# A helical minibinder against 7,8-dihydro-8-oxoguanine triphosphatase

The starting design was a 63-residue minibinder that lay against its target, a 7,8-dihydro-8-oxoguanine triphosphatase from Bacillota, mainly by way of its third helix. All structures and binding outcomes here were computed predictions, and none was measured experimentally.

Target sequence: MSRKVQAELVTMCMVYEGDRVLVQDRVDPGWPGVAFPGGHVEPEETFTEAAAREVYEETGLKIVSPKLCGVKERLDRDGSRYIVFLYKCDEFSGELRSCDEGENRWVERADLESMKLADTMYELLPVFFEDSYSEFFLRRGDNGEVQELRLL

Starting design: GLTAEEIMAAVRERLSEYMPKDEVDKLMSHAERNLGSGDEKEVLDIIVKRAKNAILYAISKRR

The predicted pose of the binder on its target:
Amino acid sequence: MSRKVQAELVTMCMVYEGDRVLVQDRVDPGWPGVAFPGGHVEPEETFTEAAAREVYEETGLKIVSPKLCGVKERLDRDGSRYIVFLYKCDEFSGELRSCDEGENRWVERADLESMKLADTMYELLPVFFEDSYSEFFLRRGDNGEVQELRLL
Amino acid sequence: GLTAEEIMAAVRERLSEYMPKDEVDKLMSHAERNLGSGDEKEVLDIIVKRAKNAILYAISKRR
């Protein structure tokens, strides 16, 4: 019997330079608000390759040696998992541009918490900034409400 | 009441049951900074959601 489970595999990468962080003002009505660049892993990519590709496609920046800093996981009602591989990276080149996903801009790290962040993004931030956390777990109920939220 | 001030006070009181004042103040700072804007409903919706999530997290740490 296969031990396979259904999963959606996604990456998200915080590109930063000192105390400044690259954010994307997402316009997608499904998950609006400020977040970091990212997207789905394609069939023949490593997670690291997917993170770099999504940053380039969405921002124009070519990142070098992004570091996996954690995992966000959402347990869906059907038993499937939505899994986001969380990266951070401070080595990059190229010129910043915006894309159809939303406007990209540099902001101060200190300003992130007071921004209009995308749903549960505020609670995810410690995984990017605090070495003591490497996992974010989220479980939602029938109407999409958060029922369980853990940082590990 | 349904005033923004009453909602903020209720959220602060609820959070205080789970965390110290300085953590409550930090979490409330977004709403306090932005409450006077034309986005009052959105500011309040955000702080209510963040407070609920913070309480859920505080409860999970007790395990």
């Amino acid at each position: 019997m296969s031990r396979k489970v259904q999963a959606e595999l996604v990456t998200m990468c915080m590109v930063y330079e000192g105390d400044r962080v690259l954010v994307q003002d997402r316009v997608d009505p499904g998950w609006p608000g400020v977040a970091f660049p990212g997207g789905h892993v394609e069939p023949e990519e490593t997670f690291t390759e997917a993170a770099a590709r999504e940053v380039y496609e969405e921002t124009g920046l070519k990142i070098v040696s992004p570091k996996l800093c954690g995992v966000k996981e959402r347990l869906d009602r059907d038993g499937s998992r939505y899994i986001v591989f969380l990266y951070k990276c401070d080595e990059f080149s190229g010129e910043l541009r915006s894309c159809d996903e939303g406007e990209n801009r540099w902001v101060e790290r200190a300003d992130l918490e007071s921004m209009k962040l995308a749903d549960t993004m505020y609670e995810l931030l410690p995984v990017f900034f605090e070495d003591s956390y490497s996992e974010f777990f989220l479980r939602r109920g029938d109407n999409g409400e958060v029922q369980e939220l853990r940082l590990l | 009441g349904l005033t923004a001030e009453e909602i903020m006070a209720a959220v602060r009181e609820r959070l205080s049951e789970y965390m110290p004042k300085d953590e409550v103040d930090k979490l409330m700072s977004h709403a306090e900074r932005n409450l006077g804007s034309g986005d009052e409903k959105e500011v309040l919706d955000i702080i209510v959601k963040r407070a609920k999530n913070a309480i859920l997290y505080a409860i999970s740490k007790r395990r």

On binder helix 3, E42 and K49 formed salt bridges with target K116 and D119, respectively. R50 hydrogen-bonded to the target backbone at E113 and M115 and rested against Y122, while binder N53 hydrogen-bonded to target E123. Binder K52, L56, Y57 and R63 followed the target segment from V146 to L151, most of it strand. From helix 2, H30 reached target S114.

## Helix 3 along the target strand

The first candidate, Y57I, was predicted to bind more tightly than the start. The tyrosine had lain against target R150 and L151, whereas isoleucine met E123 and L149, and binder K61 gained a hydrogen bond to target Y133. A compact aliphatic side chain may fit between the target's helix and strand more easily than a long aromatic one. Y57I was carried forward.

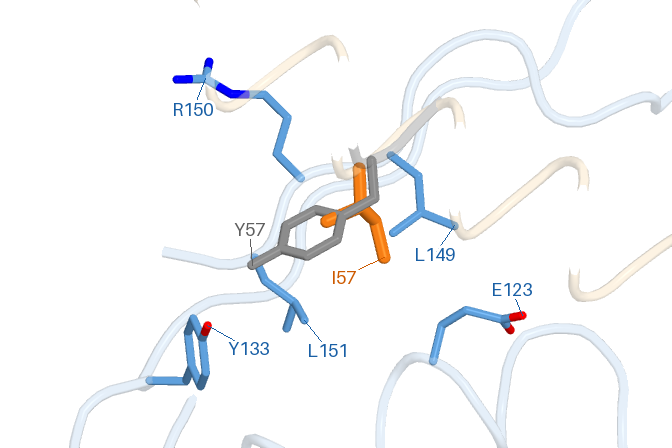
Binder mutation Y57I, with the old side chain in gray, the new one in orange, and target E123, Y133, L149, R150 and L151 in blue. Throughout, dashed lines are the polar contacts of just the one model drawn; only those that persist from model to model count as bonds in the text.

With N53F and K61E together, predicted affinity was lower than for the best design so far. Phenylalanine kept the contacts with target E123 and L149 and added V146, but could not make asparagine's hydrogen bond to E123. E61 lost the bond to target Y133, and binder K52 let go of the target backbone at V146. The added nonpolar contact apparently did not repay these polar losses, although neither mutation was isolated. Both were dropped.

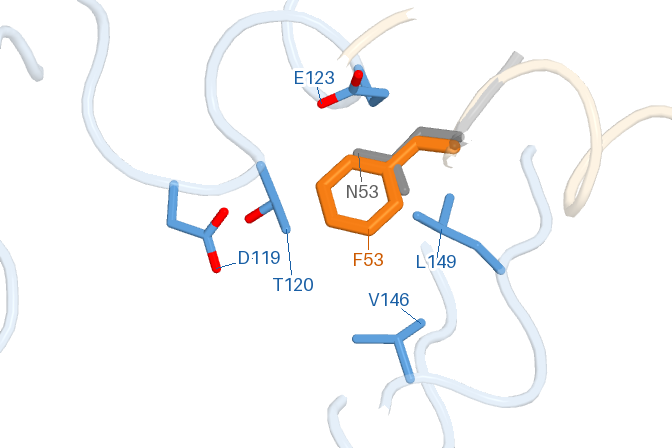
Binder N53F among target D119, T120, E123, V146 and L149.

K52M with S60V was predicted to destabilize the complex severely. Methionine, which has no side-chain donor, gave up lysine's hydrogen bond to the backbone of target V146 and found no lasting replacement. Valine touched target R150 as serine had, while binder I57 lost contact with target E123. Either the missing bond or a poorly accommodated branched valine could have contributed, and neither mutation was kept.

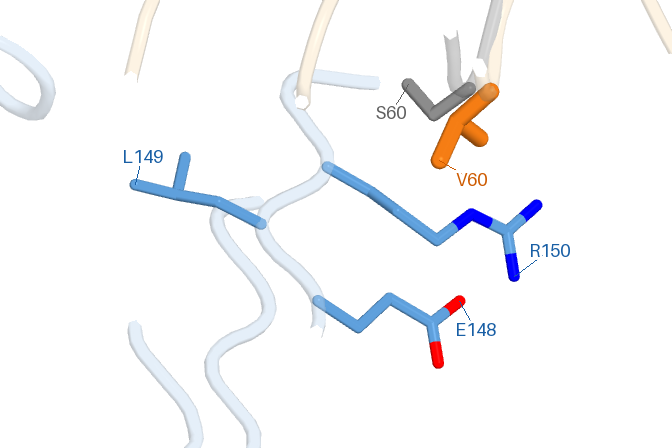
Binder S60V beside target E148, L149 and R150.

## The target loop at K116 and the edge at Y133

The next candidate combined N34L and V43N, and its predicted affinity was far higher. Neither original residue had held a consistent contact with the target. L34 now lay across target S114, M115 and K116, while N43 only grazed K116. Binder H30 moved from target S114 to Y122, where it made a hydrogen bond, and binder K52 lost its bond to target V146, showing that this bond was dispensable here.

Leucine covering the loop, perhaps including the hydrocarbon stem of K116, seemed the likelier source of the gain, but the mutations were not separated. Both entered the best design so far.

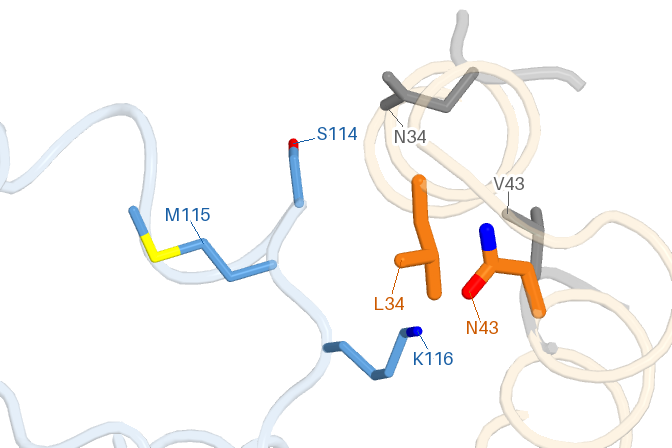
Binder N34L and V43N near target S114, M115 and K116, with the old binder superimposed on the new pose.

K61L left predicted affinity about the same. By this stage the lysine only brushed target Y133, and leucine made similarly faint contact with Y133 and L151. The position seemed too peripheral for its charge to matter much, and K61 stayed.

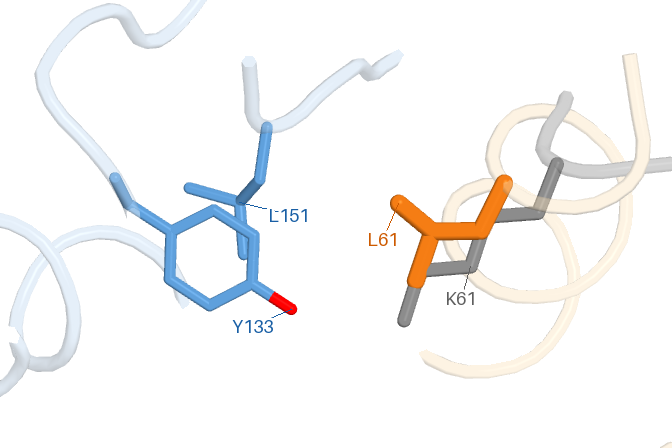
Binder K61L next to target Y133 and L151.

The L34F candidate was predicted to bind more weakly. Phenylalanine reached the same target residues as leucine, S114, M115 and K116, but binder H30 no longer rested against target Y122. The larger, rigid ring may have nudged helix 2 out of position, which suggested that size and shape mattered here as well as hydrophobicity. Leucine was retained.

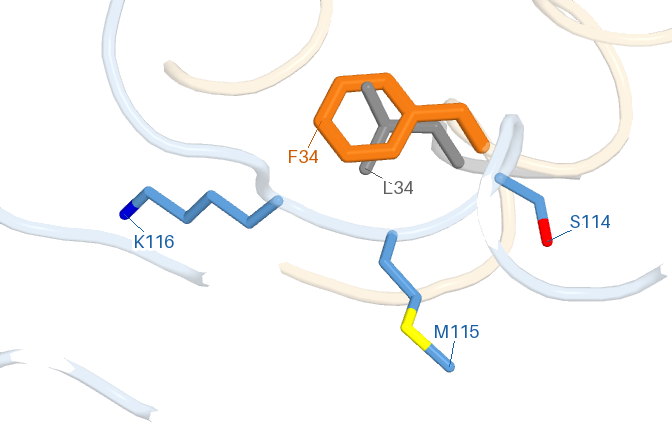
Binder L34F against target S114, M115 and K116.

## The middle of helix 3

K49Y and L56V together lowered predicted affinity sharply. In the best design so far, K49 paired with the carboxylate of target D119, and L56 covered target V146 and Q147. The candidate could not be placed reliably on the target, so its contacts could not be read. Tyrosine removes the positive charge and valine shortens the nonpolar reach, making either a plausible cause. Both were discarded.

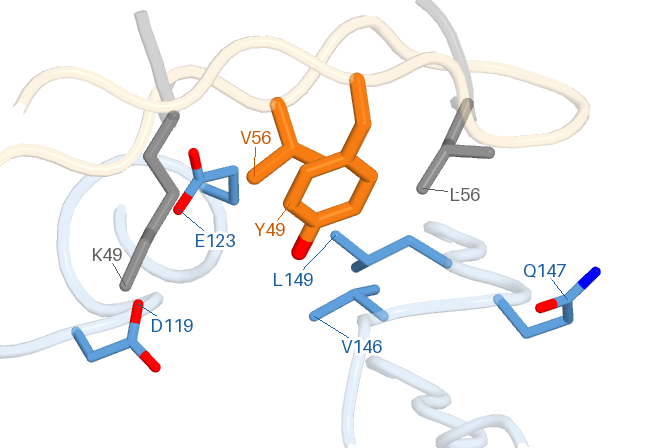
Binder K49Y and L56V, overlaid on the earlier design's pose, with target D119, E123, V146, Q147 and L149.

R50K, made alone, was predicted to bind far more weakly. Arginine had hydrogen-bonded to the target backbone at E113 and M115. Lysine kept the E113 bond and the contact with Y122 but lost M115. Binder L27 and H30 also came away from target Y122, with H30 bonding to target E113 and S114 instead. Arginine's broad guanidinium group can span separate backbone carbonyls, and that geometry probably held the neighboring contacts in place in a way that charge alone could not. R50 remained.

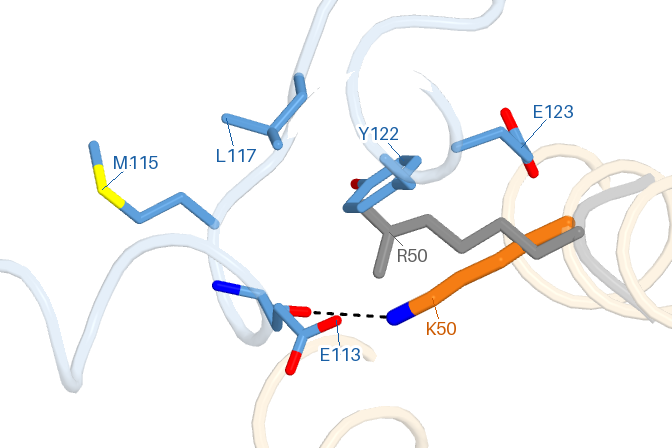
Binder R50K with target E113, M115, L117, Y122 and E123.

## Around target Y122 and E123

Pairing H30R with I57L was predicted to destabilize the complex greatly, and the pair was set aside. Like histidine, R30 touched target E113 and Y122 and hydrogen-bonded to Y122. L57 kept isoleucine's contacts with target E123 and L149 and exchanged L151 for R150. These small differences did not explain the outcome.

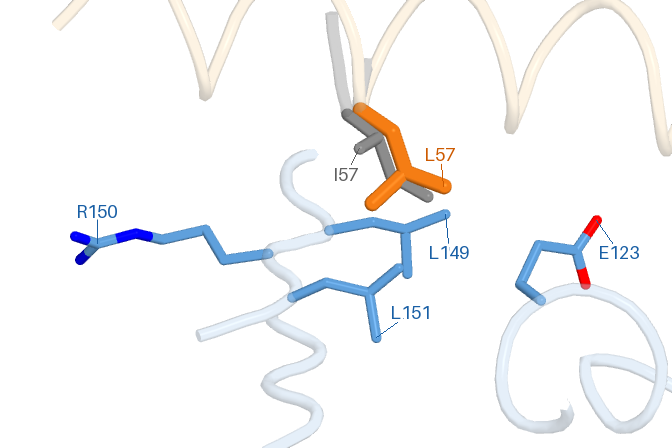
Binder I57L, from the paired candidate, with target E123, L149, R150 and L151.

I57L by itself made no appreciable difference to predicted affinity. Leucine again traded target L151 for R150, and binder S60 gained a hydrogen bond to the backbone of target L149. This pointed to H30R, alone or in combination, as the source of the preceding loss, possibly because a long, charged side chain suited that site poorly. The best design so far kept I57.

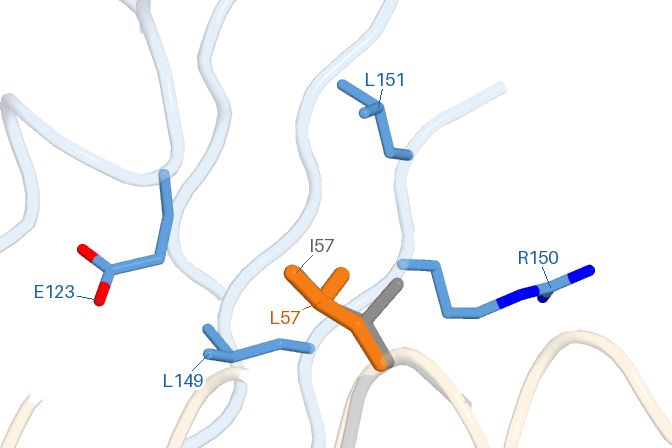
Binder I57L as a single mutation, facing target E123, L149, R150 and L151.

For L34Q with R50K, predicted affinity was much lower. Glutamine stayed on target S114 and hydrogen-bonded to Y122, but gave up leucine's contacts with M115 and K116. K50 again missed the backbone of target M115, and binder L27 and H30 again left target Y122, although binder I46 now touched it. Since R50K alone had caused a large drop, the effect of glutamine could not be judged, beyond its failure to compensate. Neither was adopted.

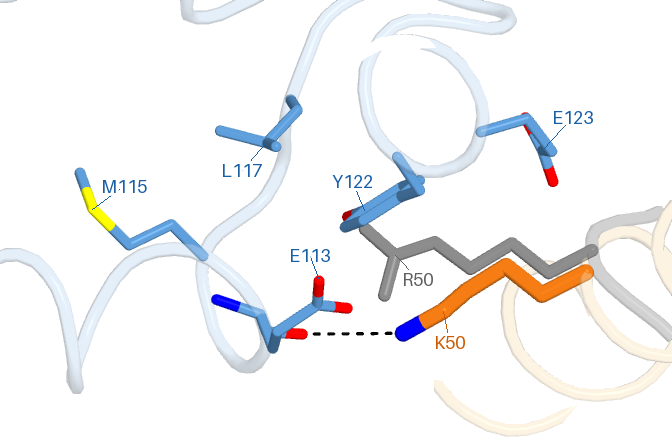
Binder R50K, from the paired candidate, near target E113, M115, L117, Y122 and E123.

L27F and N53Y together were predicted to stabilize the complex. F27 lay against target Y122, as leucine had. Y53 exchanged asparagine's hydrogen bond to target E123 for one to D119, and spread over D119, T120, E123, V146 and L149. Elsewhere, binder R33 gained a salt bridge with target D111 and contact with S114, binder S60 bonded to the backbone of target L149, and binder H30 released target Y122.

Tyrosine offers a broad ring with a polar tip, which may suit this partly acidic, partly nonpolar patch better than the phenylalanine tried earlier. Aromatic contact from F27 could also have helped, so the credit belonged to the pair. Both mutations were carried forward.

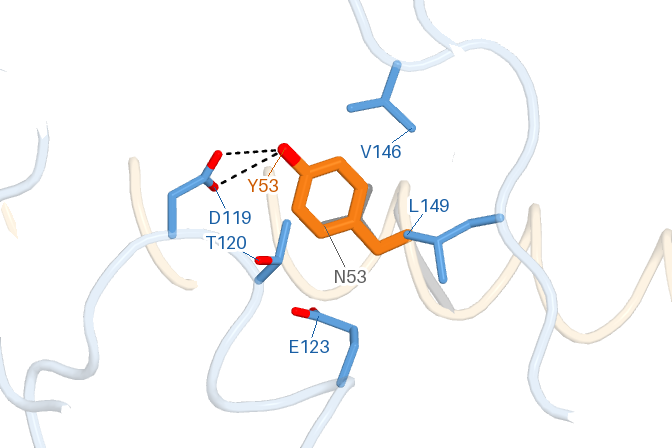
Binder N53Y among target D119, T120, E123, V146 and L149.

A candidate with I57M and R63A was predicted to bind about as tightly as the best design so far. Methionine preserved the contacts with target E123 and L149 and added L151, while binder K61 lost its bond to target Y133. R63 no longer had its initial salt bridge with target E148, and alanine likewise made no lasting contact. Position 57 appeared to accept several aliphatic shapes. The mutations were not kept.

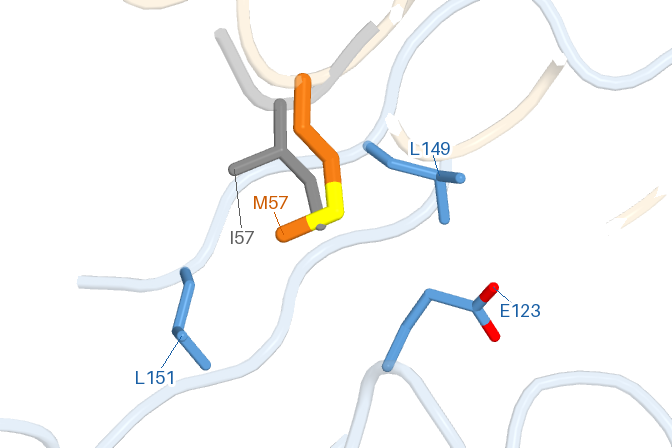
Binder I57M beside target E123, L149 and L151.

L34S with Y53S was predicted to bind much more weakly. S34 touched target S114 but no longer reached K116. S53 hydrogen-bonded to target E123 but abandoned D119, T120, V146 and L149, and binder L56 lost target Q147. The short serines probably left too much surface uncovered, though the share due to each was unknown. L34 and Y53 stayed.

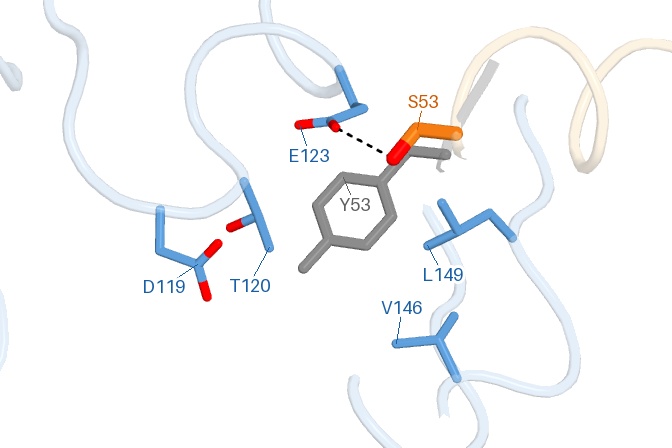
Binder Y53S with target D119, T120, E123, V146 and L149.

## The target surface from D111 to K116

R33K and K61E left the predicted stability of the complex essentially unchanged. K33 still touched target S114 but lost arginine's hydrogen bond there and its salt bridge with D111. E61 gave up the bond to target Y133. These polar contacts may have been worth little because water competes for them at the edge of an interface. The result also hinted that N53F had driven the earlier loss seen with K61E, though the surrounding sequence differed. The best design so far stood.

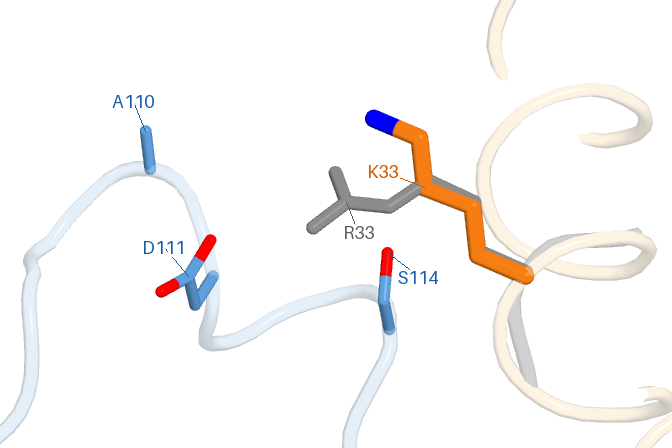
Binder R33K near target A110, D111 and S114.

With I46F, predicted affinity fell steeply. Phenylalanine contacted target K116 just as isoleucine had, and binder H30 and N43 even gained hydrogen bonds to target Y122 and K116, respectively. The contacts did not account for the loss, though crowding by the ring was one possibility. I46 was retained.

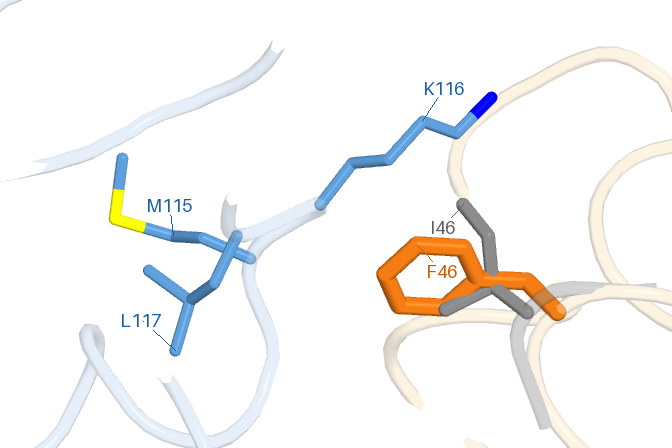
Binder I46F against target M115, K116 and L117.

## The whole interface

The best design overall carried L27F, N34L, V43N, N53Y and Y57I. It was predicted to bind far more tightly than the start, and its interface was modelled with confidence.

Final design: GLTAEEIMAAVRERLSEYMPKDEVDKFMSHAERLLGSGDEKENLDIIVKRAKYAILIAISKRR

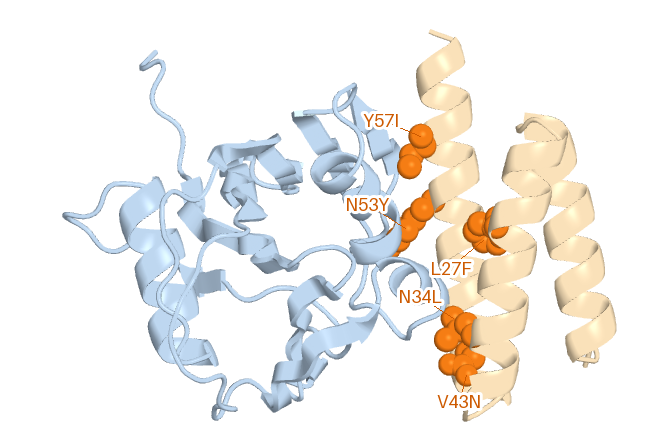
The final complex, with the target in pale blue, the binder in pale orange, and side chains that differ from the start as orange spheres.

Against this target, the predictions favored a binder with helix 3 running from the K116 loop to the target strand and helix 2 alongside it. The clearest requirement was arginine at binder position 50, bridging the target backbone at E113 and M115. Near target K116, they favored medium-sized aliphatic side chains, leucine at 34 and isoleucine at 46. Binder position 57 did best with an aliphatic residue over target E123 and L149, with isoleucine, leucine and methionine faring similarly.

Other preferences rested on paired mutations. These were binder Y53 spanning target D119 to L149, binder F27 on target Y122, binder K49 opposite target D119, and binder L56 on the strand. Binder N43, K52 and S60 were also worth retaining, though their individual roles were unresolved. Positions 33, 61 and 63 tolerated the changes tried.

The predictions argued against lysine at binder position 50, aromatic rings at 34, 46 and 57, shrinking 34 and 53 together, and probably arginine at 30 and phenylalanine at 53. At the center of this interface, they favored side chains of matching shape and hydrogen-bonding reach, and preserving charge or hydrophobicity alone was not enough.